The site on this YjaA family stress response protein from Enterobacteriaceae poses a mixed chemical problem. Phenylalanine, valine and isoleucine side chains lie among glutamates and arginines, so a binder has to cover nonpolar surface while leaving the neighboring charges solvated or paired.

Target sequence: MGILYLTITKNRMCLRNLRTGQEVMGHGTFSNQRILIGAFFIAEKVLRDLVMQVEPLRWWDKFIRLRRYDVVIDVLELNEGGLSEVEERAIMEVVAGGTAMRYHRLVISCVSQPRSDDAVRALLTQGRA

Starting minibinder, 63 residues: QRIAVFEPGSPDERFIRGLIAAGDDAARERFVDFLFERGPPPEEADYARQLFRYIVERFRRSQ

This is the structural model for those sequences.
């Protein structure tokens, strides 16, 4: 099972594939002053372009939808007081769209700094129960 | 005070249950219950409706 690490800041996403070490960044006008994900299709498109770079589709992906990776998402901005239930769902749905449901697990957190690869892996094993 | 976005048991509820895809079964059921039983706080109702419209339109584009 692969691992993708997504960090989200205002109008910016960074995606790292922990299996390959490839890291890519993208920008789009999806945030506003108060809401990190305000324009859903813009955010989805930014993420989709990044996912295609770090986990390109294989020829059989047209016929068989496999869950290829876990996704760890760290929200780095506009996270004061944590995420509301609606805000958390918004991120989950944008990730569903951007990955075309090719994930096994989603883990969302609010932190002030990106995590190391080992910290990302540890987060997934803590949540295995 | 929470406000339900949709009428429980309505055709809209059955439709959205078929469209919610993100997360495991428990996360999906929590979101459906959130929409139909409890609803978002009044200050987030418009955002929740925008999220719903995104989910529906995303599904329509995938057809």

The starting binder meets the target mainly through its third helix. Each step makes one or more substitutions in the incumbent, the best design so far, and is compared with it. All structures and changes in binding are computational predictions, and none is confirmed by measurement.

Step 1 is p.Gln1Asn/p.Glu57Ala. Binder Gln1, at the N-terminus, has no lasting target contact, while Glu57 in helix 3 rests against target Phe41. The predicted consequence is strengthened binding, and both substitutions carry forward. Asn1 stays free and Ala57 keeps the phenylalanine contact. The binder shifts, bringing its Phe6, Phe36 and Arg58 against target Arg89, Val86 and Met101, respectively, while its Ala27 and Phe31 leave that arginine. A methyl group may suit an aromatic neighbor better than a carboxylate does, although neither substitution is isolated.

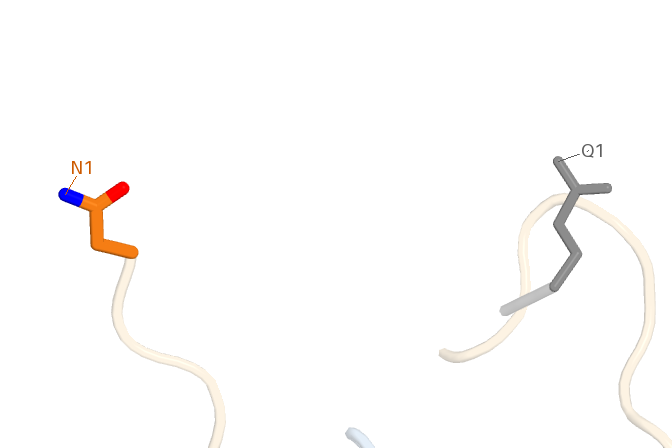
The p.Gln1Asn site, with the old binder overlaid on the new pose, shows the old side chain in gray and the new in orange; target residues, blue elsewhere, are too distant to draw. Dashes in these pictures mark polar contacts in a single prediction; only those that persist from model to model count as bonds in the text.

Step 2 is p.Ile3Asp/p.Tyr54Lys. Binder Ile3, in the N-terminal loop, grazes target Met92. Binder Tyr54, in helix 3, nestles among target Phe40, Phe41, Glu44, Glu93 and Val94 and hydrogen-bonds to that Glu44. Modelled target engagement is greatly reduced relative to the incumbent, and no reliable complex emerges. Losing a well-enclosed ring is a plausible cause, but the aspartate may contribute.

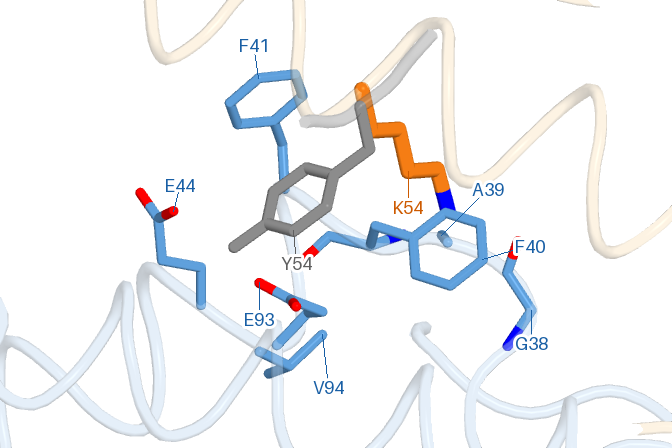
The p.Tyr54Lys substitution is overlaid on the earlier pose near target Phe40, Phe41, Glu44, Glu93 and Val94.

Step 3, p.Leu51Val, changes a helix 3 residue that lies against target Phe40, Arg89, Ala90 and Glu93. With it applied, binding is expected to be sharply reduced, and the binder cannot be placed with confidence. Valine is shorter and, being β-branched, less favorable in a helix, so hydrophobicity without leucine's reach and shape appears insufficient.

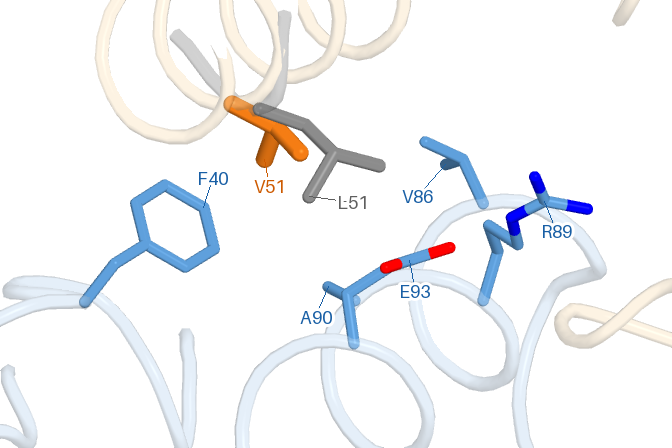
The p.Leu51Val substitution is set on the earlier pose among target Phe40, Val86, Arg89, Ala90 and Glu93.

Step 4 is p.Arg2Ser/p.Tyr54Phe. Binder Arg2, in the N-terminal loop, brushes target Leu106, and binder Tyr54 combines ring packing with its hydrogen bond to target Glu44. Predicted affinity stands far below that of the incumbent. Phe54 retains the packing without the bond, and Ser2 skims target Ile108. In the shifted pose, binder Phe6, Tyr47 and Arg58 lose target Arg89, Glu87 and Met101, respectively. The missing hydroxyl, the missing positive charge or both could be responsible.

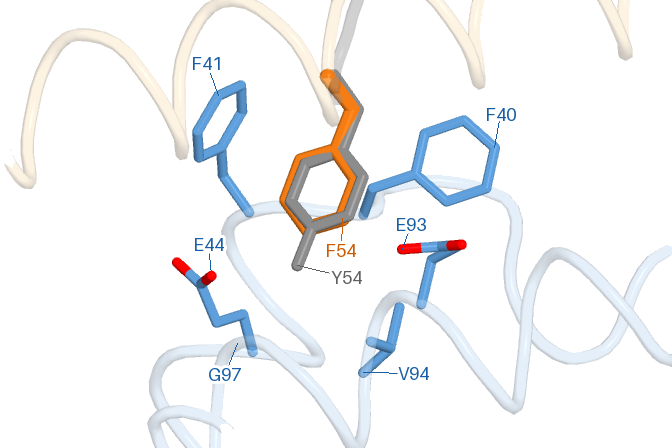
The p.Tyr54Phe site is shown with target Phe40, Phe41, Glu44, Glu93, Val94 and Gly97.

Step 5, p.Arg2Asp, reverses the charge of the same loop residue beside target Leu106. This sequence is predicted to bind far more loosely, with no dependable bound arrangement. The marginal old contact does not explain so large a loss, though an added negative charge may be unwelcome near a glutamate-rich surface. Because position 2 is sensitive by itself, the previous result cannot be assigned simply to the tyrosine hydroxyl.

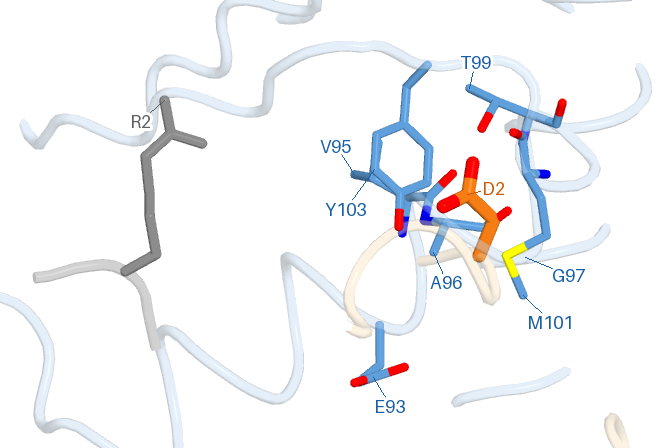
The p.Arg2Asp substitution is overlaid on the earlier pose near target Glu93, Ala96, Met101 and Tyr103.

Step 6 is p.Glu44Pro. The binder's own Glu44, in the loop before helix 3, hydrogen-bonds to target Ser84 and leans on Val86. If tested, the variant is expected to come out far behind the incumbent. Its placement on the target is unresolved. Proline cannot supply the side-chain hydrogen bond, and its constrained backbone may also distort the approach to the helix.

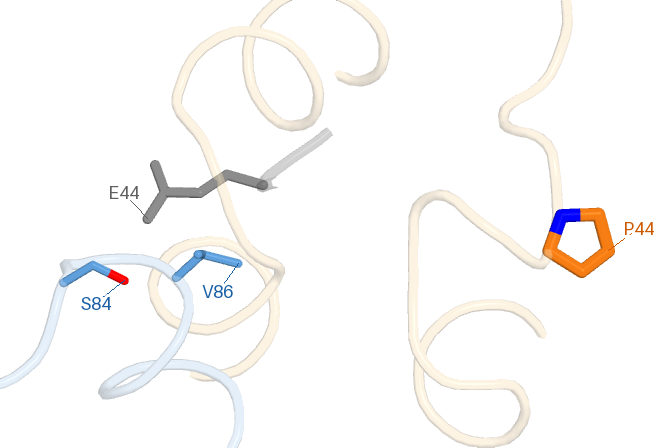
The p.Glu44Pro substitution is set on the earlier pose beside target Ser84 and Val86.

Step 7 is p.Arg58Asn. Binder Arg58, in helix 3, forms a salt bridge with target Glu93, hydrogen-bonds to that residue's backbone and touches target Met101. The computed consequence is severely weakened binding, without a credible pose. A short, neutral asparagine probably cannot engage both the carboxylate and the backbone as arginine does.

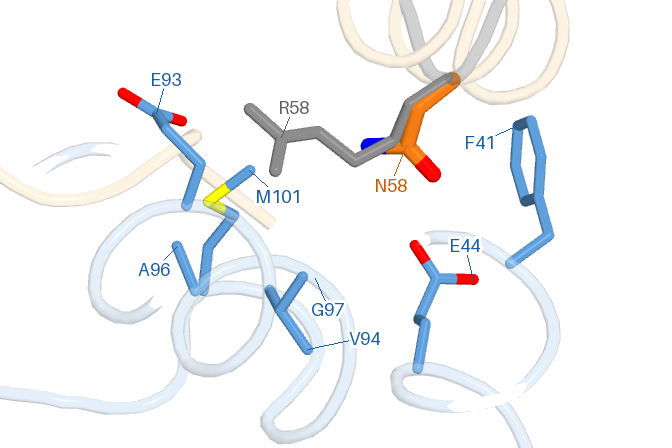
The p.Arg58Asn substitution is overlaid on the earlier pose near target Phe41, Glu93, Gly97 and Met101.

Step 8, p.Tyr47Leu/p.Arg61Asn, alters both ends of helix 3. Tyr47 covers target Ile35, Phe40, Val86, Glu87 and Ala90 and hydrogen-bonds to the Ile37 backbone. Binder Arg61 touches target Phe41 and pairs with target Glu44, close to the like charge of Arg48. Predicted engagement is reduced relative to the incumbent. Leu47 keeps most of the packing but loses target Ala90 and the hydrogen bond, while Asn61 disengages. Binder Arg2 gains packing and hydrogen bonds with target Tyr103, apparently too little to offset losses that may stem from either substitution.

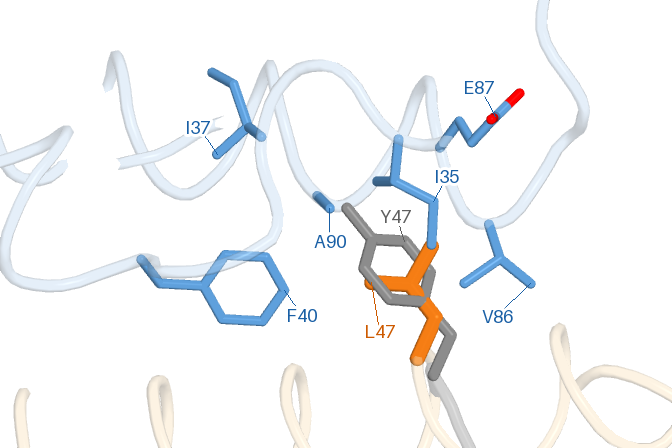
The p.Tyr47Leu site is shown with target Ile35, Ile37, Phe40, Val86, Glu87 and Ala90.

Step 9, p.Ala57Tyr, enlarges the helix 3 alanine that contacts target Phe41. With it applied, modelled binding is reduced. Tyr57 still meets the phenylalanine, but binder Arg61 no longer does, and binder Phe6 leaves target Arg89. Binder Ala4 gains contact with target Glu93, while binder Arg2 approaches the like-charged target Arg68. The added ring may crowd its neighbors without burying much useful surface.

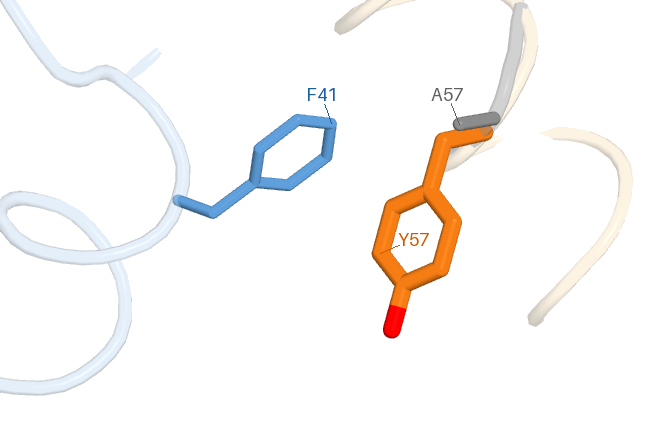
The p.Ala57Tyr site appears beside target Phe41.

Step 10, p.Ala48Ser, adds a hydroxyl to a helix 3 residue in glancing contact with target Val86. Computed affinity stands below that of the incumbent. Ser48 makes the same faint contact, but the pose moves and binder Phe6, Phe36 and Arg58 lose packing. Binder Arg38 gains a salt bridge to target Glu85, while binder Glu44 nears target Glu87. Serine's polarity and lower helix propensity may both be unhelpful beside a valine.

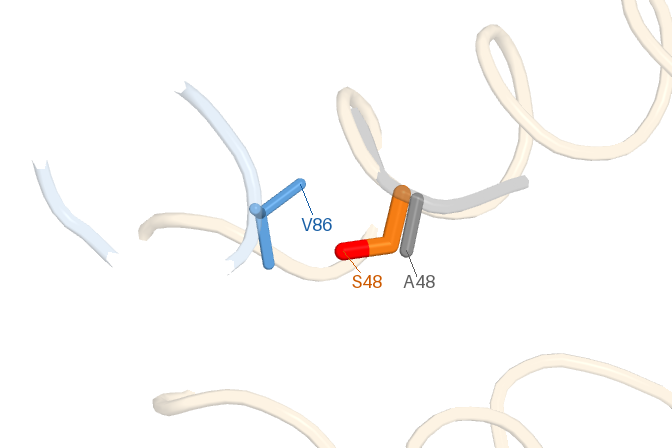
The p.Ala48Ser site appears beside target Val86.

Step 11 is p.Ile3Lys/p.Ala4Ser. Both binder residues meet target Met92, Ile3 lightly from the loop and Ala4 more fully from the strand. The new sequence is predicted to bind more loosely. Lys3 makes a backbone hydrogen bond to target Arg89, and Ser4 bonds to target Glu93 and touches Met101. The binder's Val5 backbone also bonds to target Glu93, but its Phe6 and Arg58 lose packing. The new polar contacts may not repay their desolvation cost and the packing surrendered.

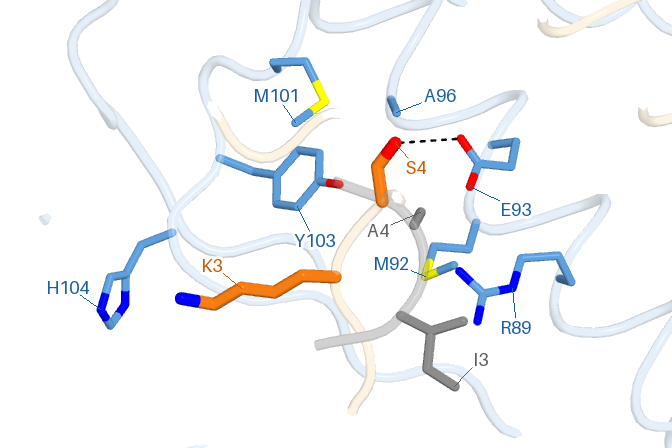
The p.Ile3Lys/p.Ala4Ser sites, with the old binder overlaid on the new pose, appear near target Arg89, Met92, Glu93 and Met101.

Step 12, p.Leu51Tyr/p.Tyr54Trp, changes the middle of helix 3. Both old residues contact target Phe40 and Glu93, with the leucine also reaching Arg89 and Ala90, and the tyrosine Phe41, Glu44 and Val94. If tested, the pair is expected to finish far behind the incumbent. No trustworthy complex is obtained. Two larger side chains may overfill this closely fitted region, although either alone might be to blame.

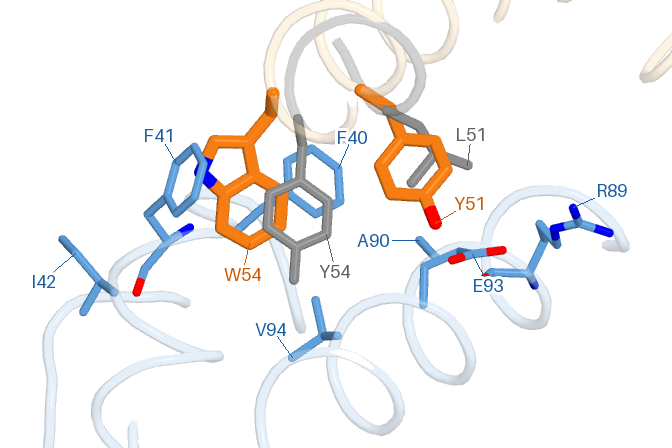
The p.Leu51Tyr/p.Tyr54Trp pair is set on the earlier pose among target Phe40, Phe41, Arg89, Ala90, Glu93 and Val94.

Step 13, p.Ile55Asn/p.Arg61Leu, also lies in helix 3. Ile55 rests on target Glu93, while Arg61 contacts target Phe41 and forms a salt bridge with target Glu44. The predicted consequence is much weaker binding, and the bound geometry is uncertain. The loss could reflect reduced nonpolar packing at position 55, removal of the ion pair at position 61, or both.

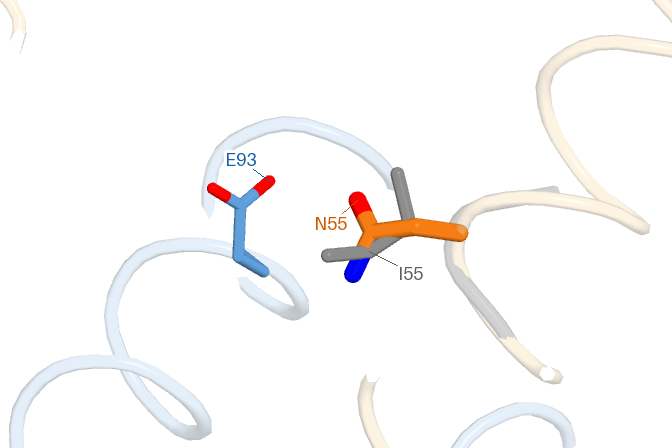
The p.Ile55Asn substitution is overlaid on the earlier pose beside target Glu93.

Step 14 is p.Asp12Glu/p.Phe36Arg. Binder Asp12, in helix 1, has no persistent target contact, and Phe36, in helix 2, lies on target Val86. Modelled engagement is reduced relative to the incumbent. Glu12 remains uninvolved, and Arg36 only grazes target Glu85. As the pose shifts, target Val86 gains binder Ala48 but loses binder Glu44, and binder Arg58 leaves target Met101. Trading a nonpolar contact for a charge that forms no salt bridge with the target is a possible cause.

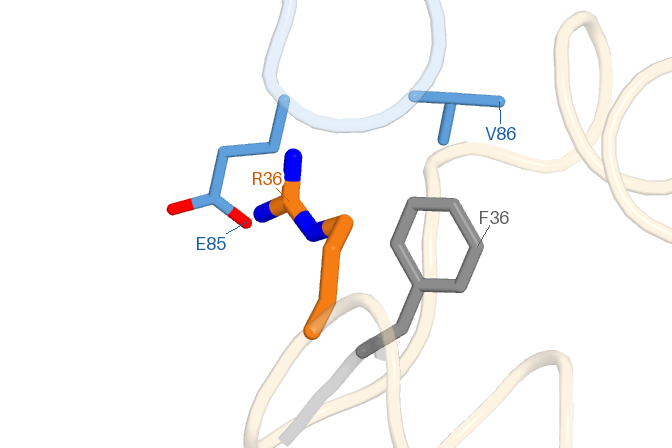
The p.Phe36Arg site is shown with target Glu85 and Val86.

Step 15, p.Pro40Ala, replaces a proline that lies between binder helices 2 and 3 and has no lasting target contact. With it applied, predicted binding is greatly enhanced, and the variant becomes the incumbent. Ala40 merely brushes target Glu85 and Val86, which does not explain the gain. The binder repositions, however: its Ala4 forms a main-chain hydrogen bond with target Ile108, and its Ala4 and Phe6 settle against target Glu88. Binder Phe36, Leu51 and Arg58 give up target Val86, Glu93 and Met101, respectively. Releasing the proline constraint may let the binder's strand pair with a target strand.

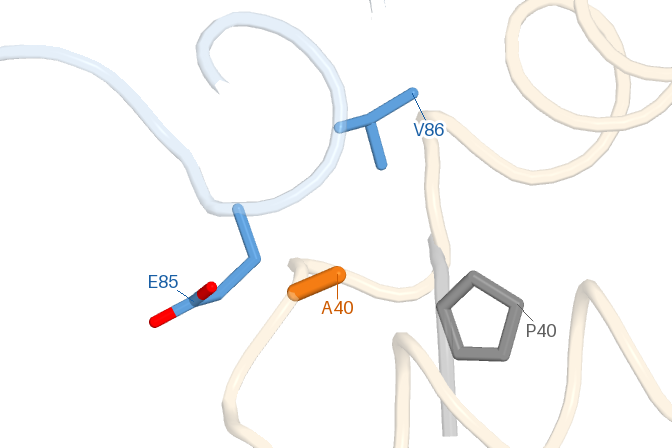
The p.Pro40Ala site, with the old binder overlaid on the new pose, appears beside target Glu85 and Val86.

Step 16, p.Arg61Glu, reverses a charge near the end of helix 3, where the arginine now contacts only target Phe41. Predicted affinity stands about level with that of the incumbent, which is retained. Glu61 keeps just a trace of the contact. With no salt bridge to lose in this pose, the position seems peripheral.

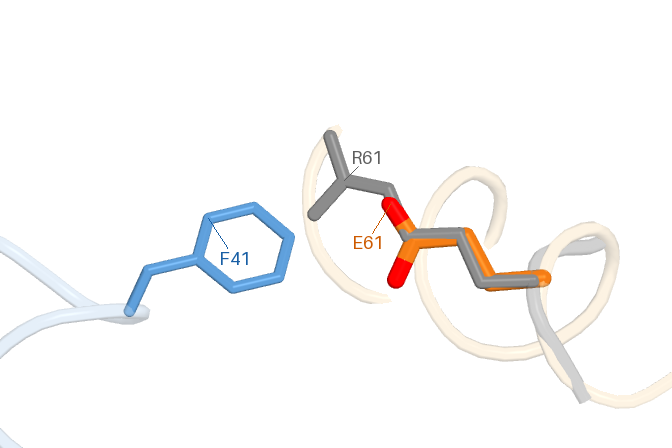
The p.Arg61Glu site appears beside target Phe41.

Step 17, p.Leu35Tyr, changes a helix 2 residue seated against target Glu85 and Val86. This sequence is predicted to bind about as tightly, so the incumbent stays. Tyr35 keeps both contacts and adds packing and a hydrogen bond with target Arg89. Binder Ile16 also reaches that arginine, but binder Phe31 leaves it and Pro41 leaves target Ser84. The gains and losses may roughly cancel.

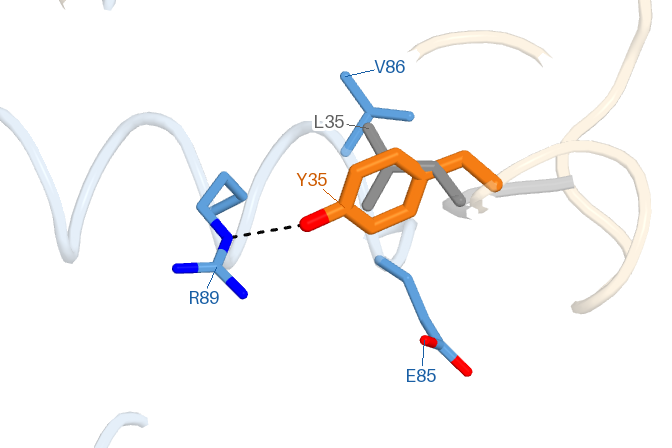
The p.Leu35Tyr site is shown with target Glu85, Val86 and Arg89.

Step 18 is p.Ala4Trp/p.Ala40Tyr. Binder Ala4 touches target Glu88 and pairs its backbone with Ile108, while binder Ala40 skims target Glu85 and Val86 from its loop. If tested, the variant is expected to fall far behind the incumbent. In an altered pose, Trp4 lies on target Glu85 and Arg89, and Tyr40 on target Val86. Position 4 loses its backbone pairing, as does binder Phe6 with target Leu106. Disrupted strand pairing is a likely reason, though it cannot be traced to one substitution.

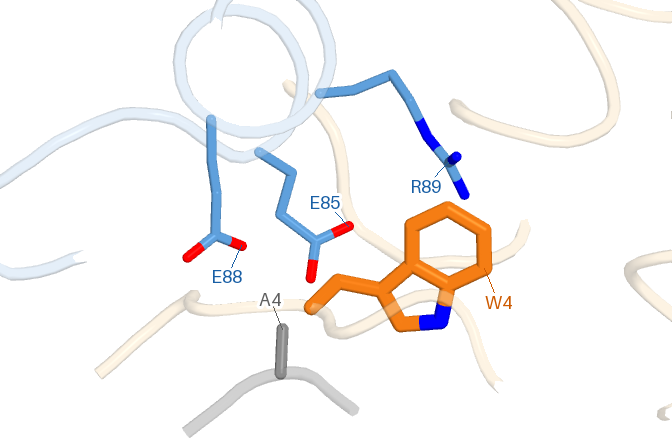
The p.Ala4Trp site, with the old binder overlaid on the new pose, appears near target Glu85, Glu88 and Arg89.

Step 19 is p.Ile3Arg/p.Arg58Met. Binder Ile3 now lightly contacts target Val107, Ile108, Ser109 and Leu123. Binder Arg58 holds target Glu93 by its side chain and backbone and rests on Gly97. The computed consequence is greatly weakened binding, with no well-defined complex. Methionine offers length without charge or a hydrogen-bond donor, so the result agrees with step 7, although Arg3 may add to the loss.

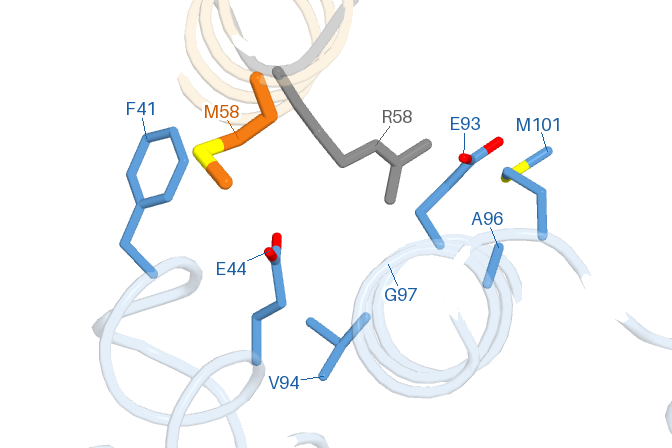
The p.Arg58Met substitution is set on the earlier pose near target Phe41, Glu93, Gly97 and Met101.

The best design overall carries p.Gln1Asn/p.Pro40Ala/p.Glu57Ala and is predicted to bind far better than the start, with a confidently modelled interface.

Final sequence: NRIAVFEPGSPDERFIRGLIAAGDDAARERFVDFLFERGAPPEEADYARQLFRYIVARFRRSQ

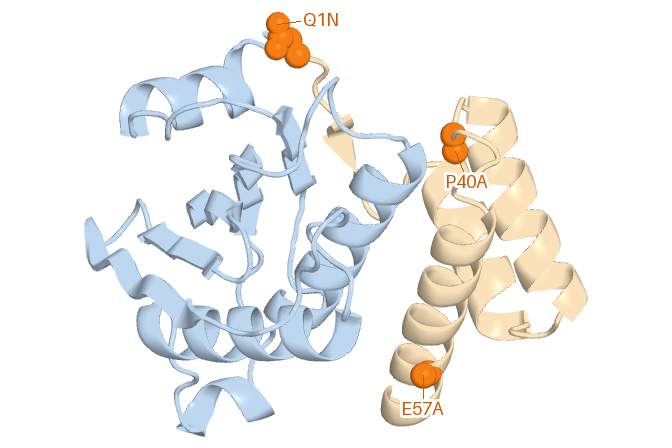
The final complex shows the target in pale blue and the binder in pale orange, with side chains that differ from the start as orange spheres.

The predictions favor an interface carried by binder helix 3. Tyr47 and Tyr54 each cover nonpolar surface around target Phe40 while making a hydrogen bond, to the target's Ile37 backbone and Glu44, respectively. Between them, binder position 51 favors leucine's reach, and position 58 favors an arginine that engages target Glu93, with nonpolar binder Ile55 alongside. In the preceding loop, binder Glu44 supplies a hydrogen bond to target Ser84. Single substitutions support the binder's Arg2, Glu44, Leu51 and Arg58, whereas the evidence for its Tyr47, Tyr54 and Ile55 comes from paired changes.

The predictions also favor alanine at binder positions 40, 48 and 57, and a binder strand whose Ala4 and Phe6 pair with the backbones of target Ile108 and Leu106. In that arrangement, binder Arg2 forms salt bridges with target Glu85 and Glu88, and binder positions 35 and 61 tolerate tyrosine and glutamate, respectively. The predictions disfavor proline at binder position 40 or 44, aspartate at 2, a neutral side chain at 58, and added bulk at 51 and 54 together or at 4 and 40 together. Extra polar contacts bring no predicted benefit where they displace existing packing.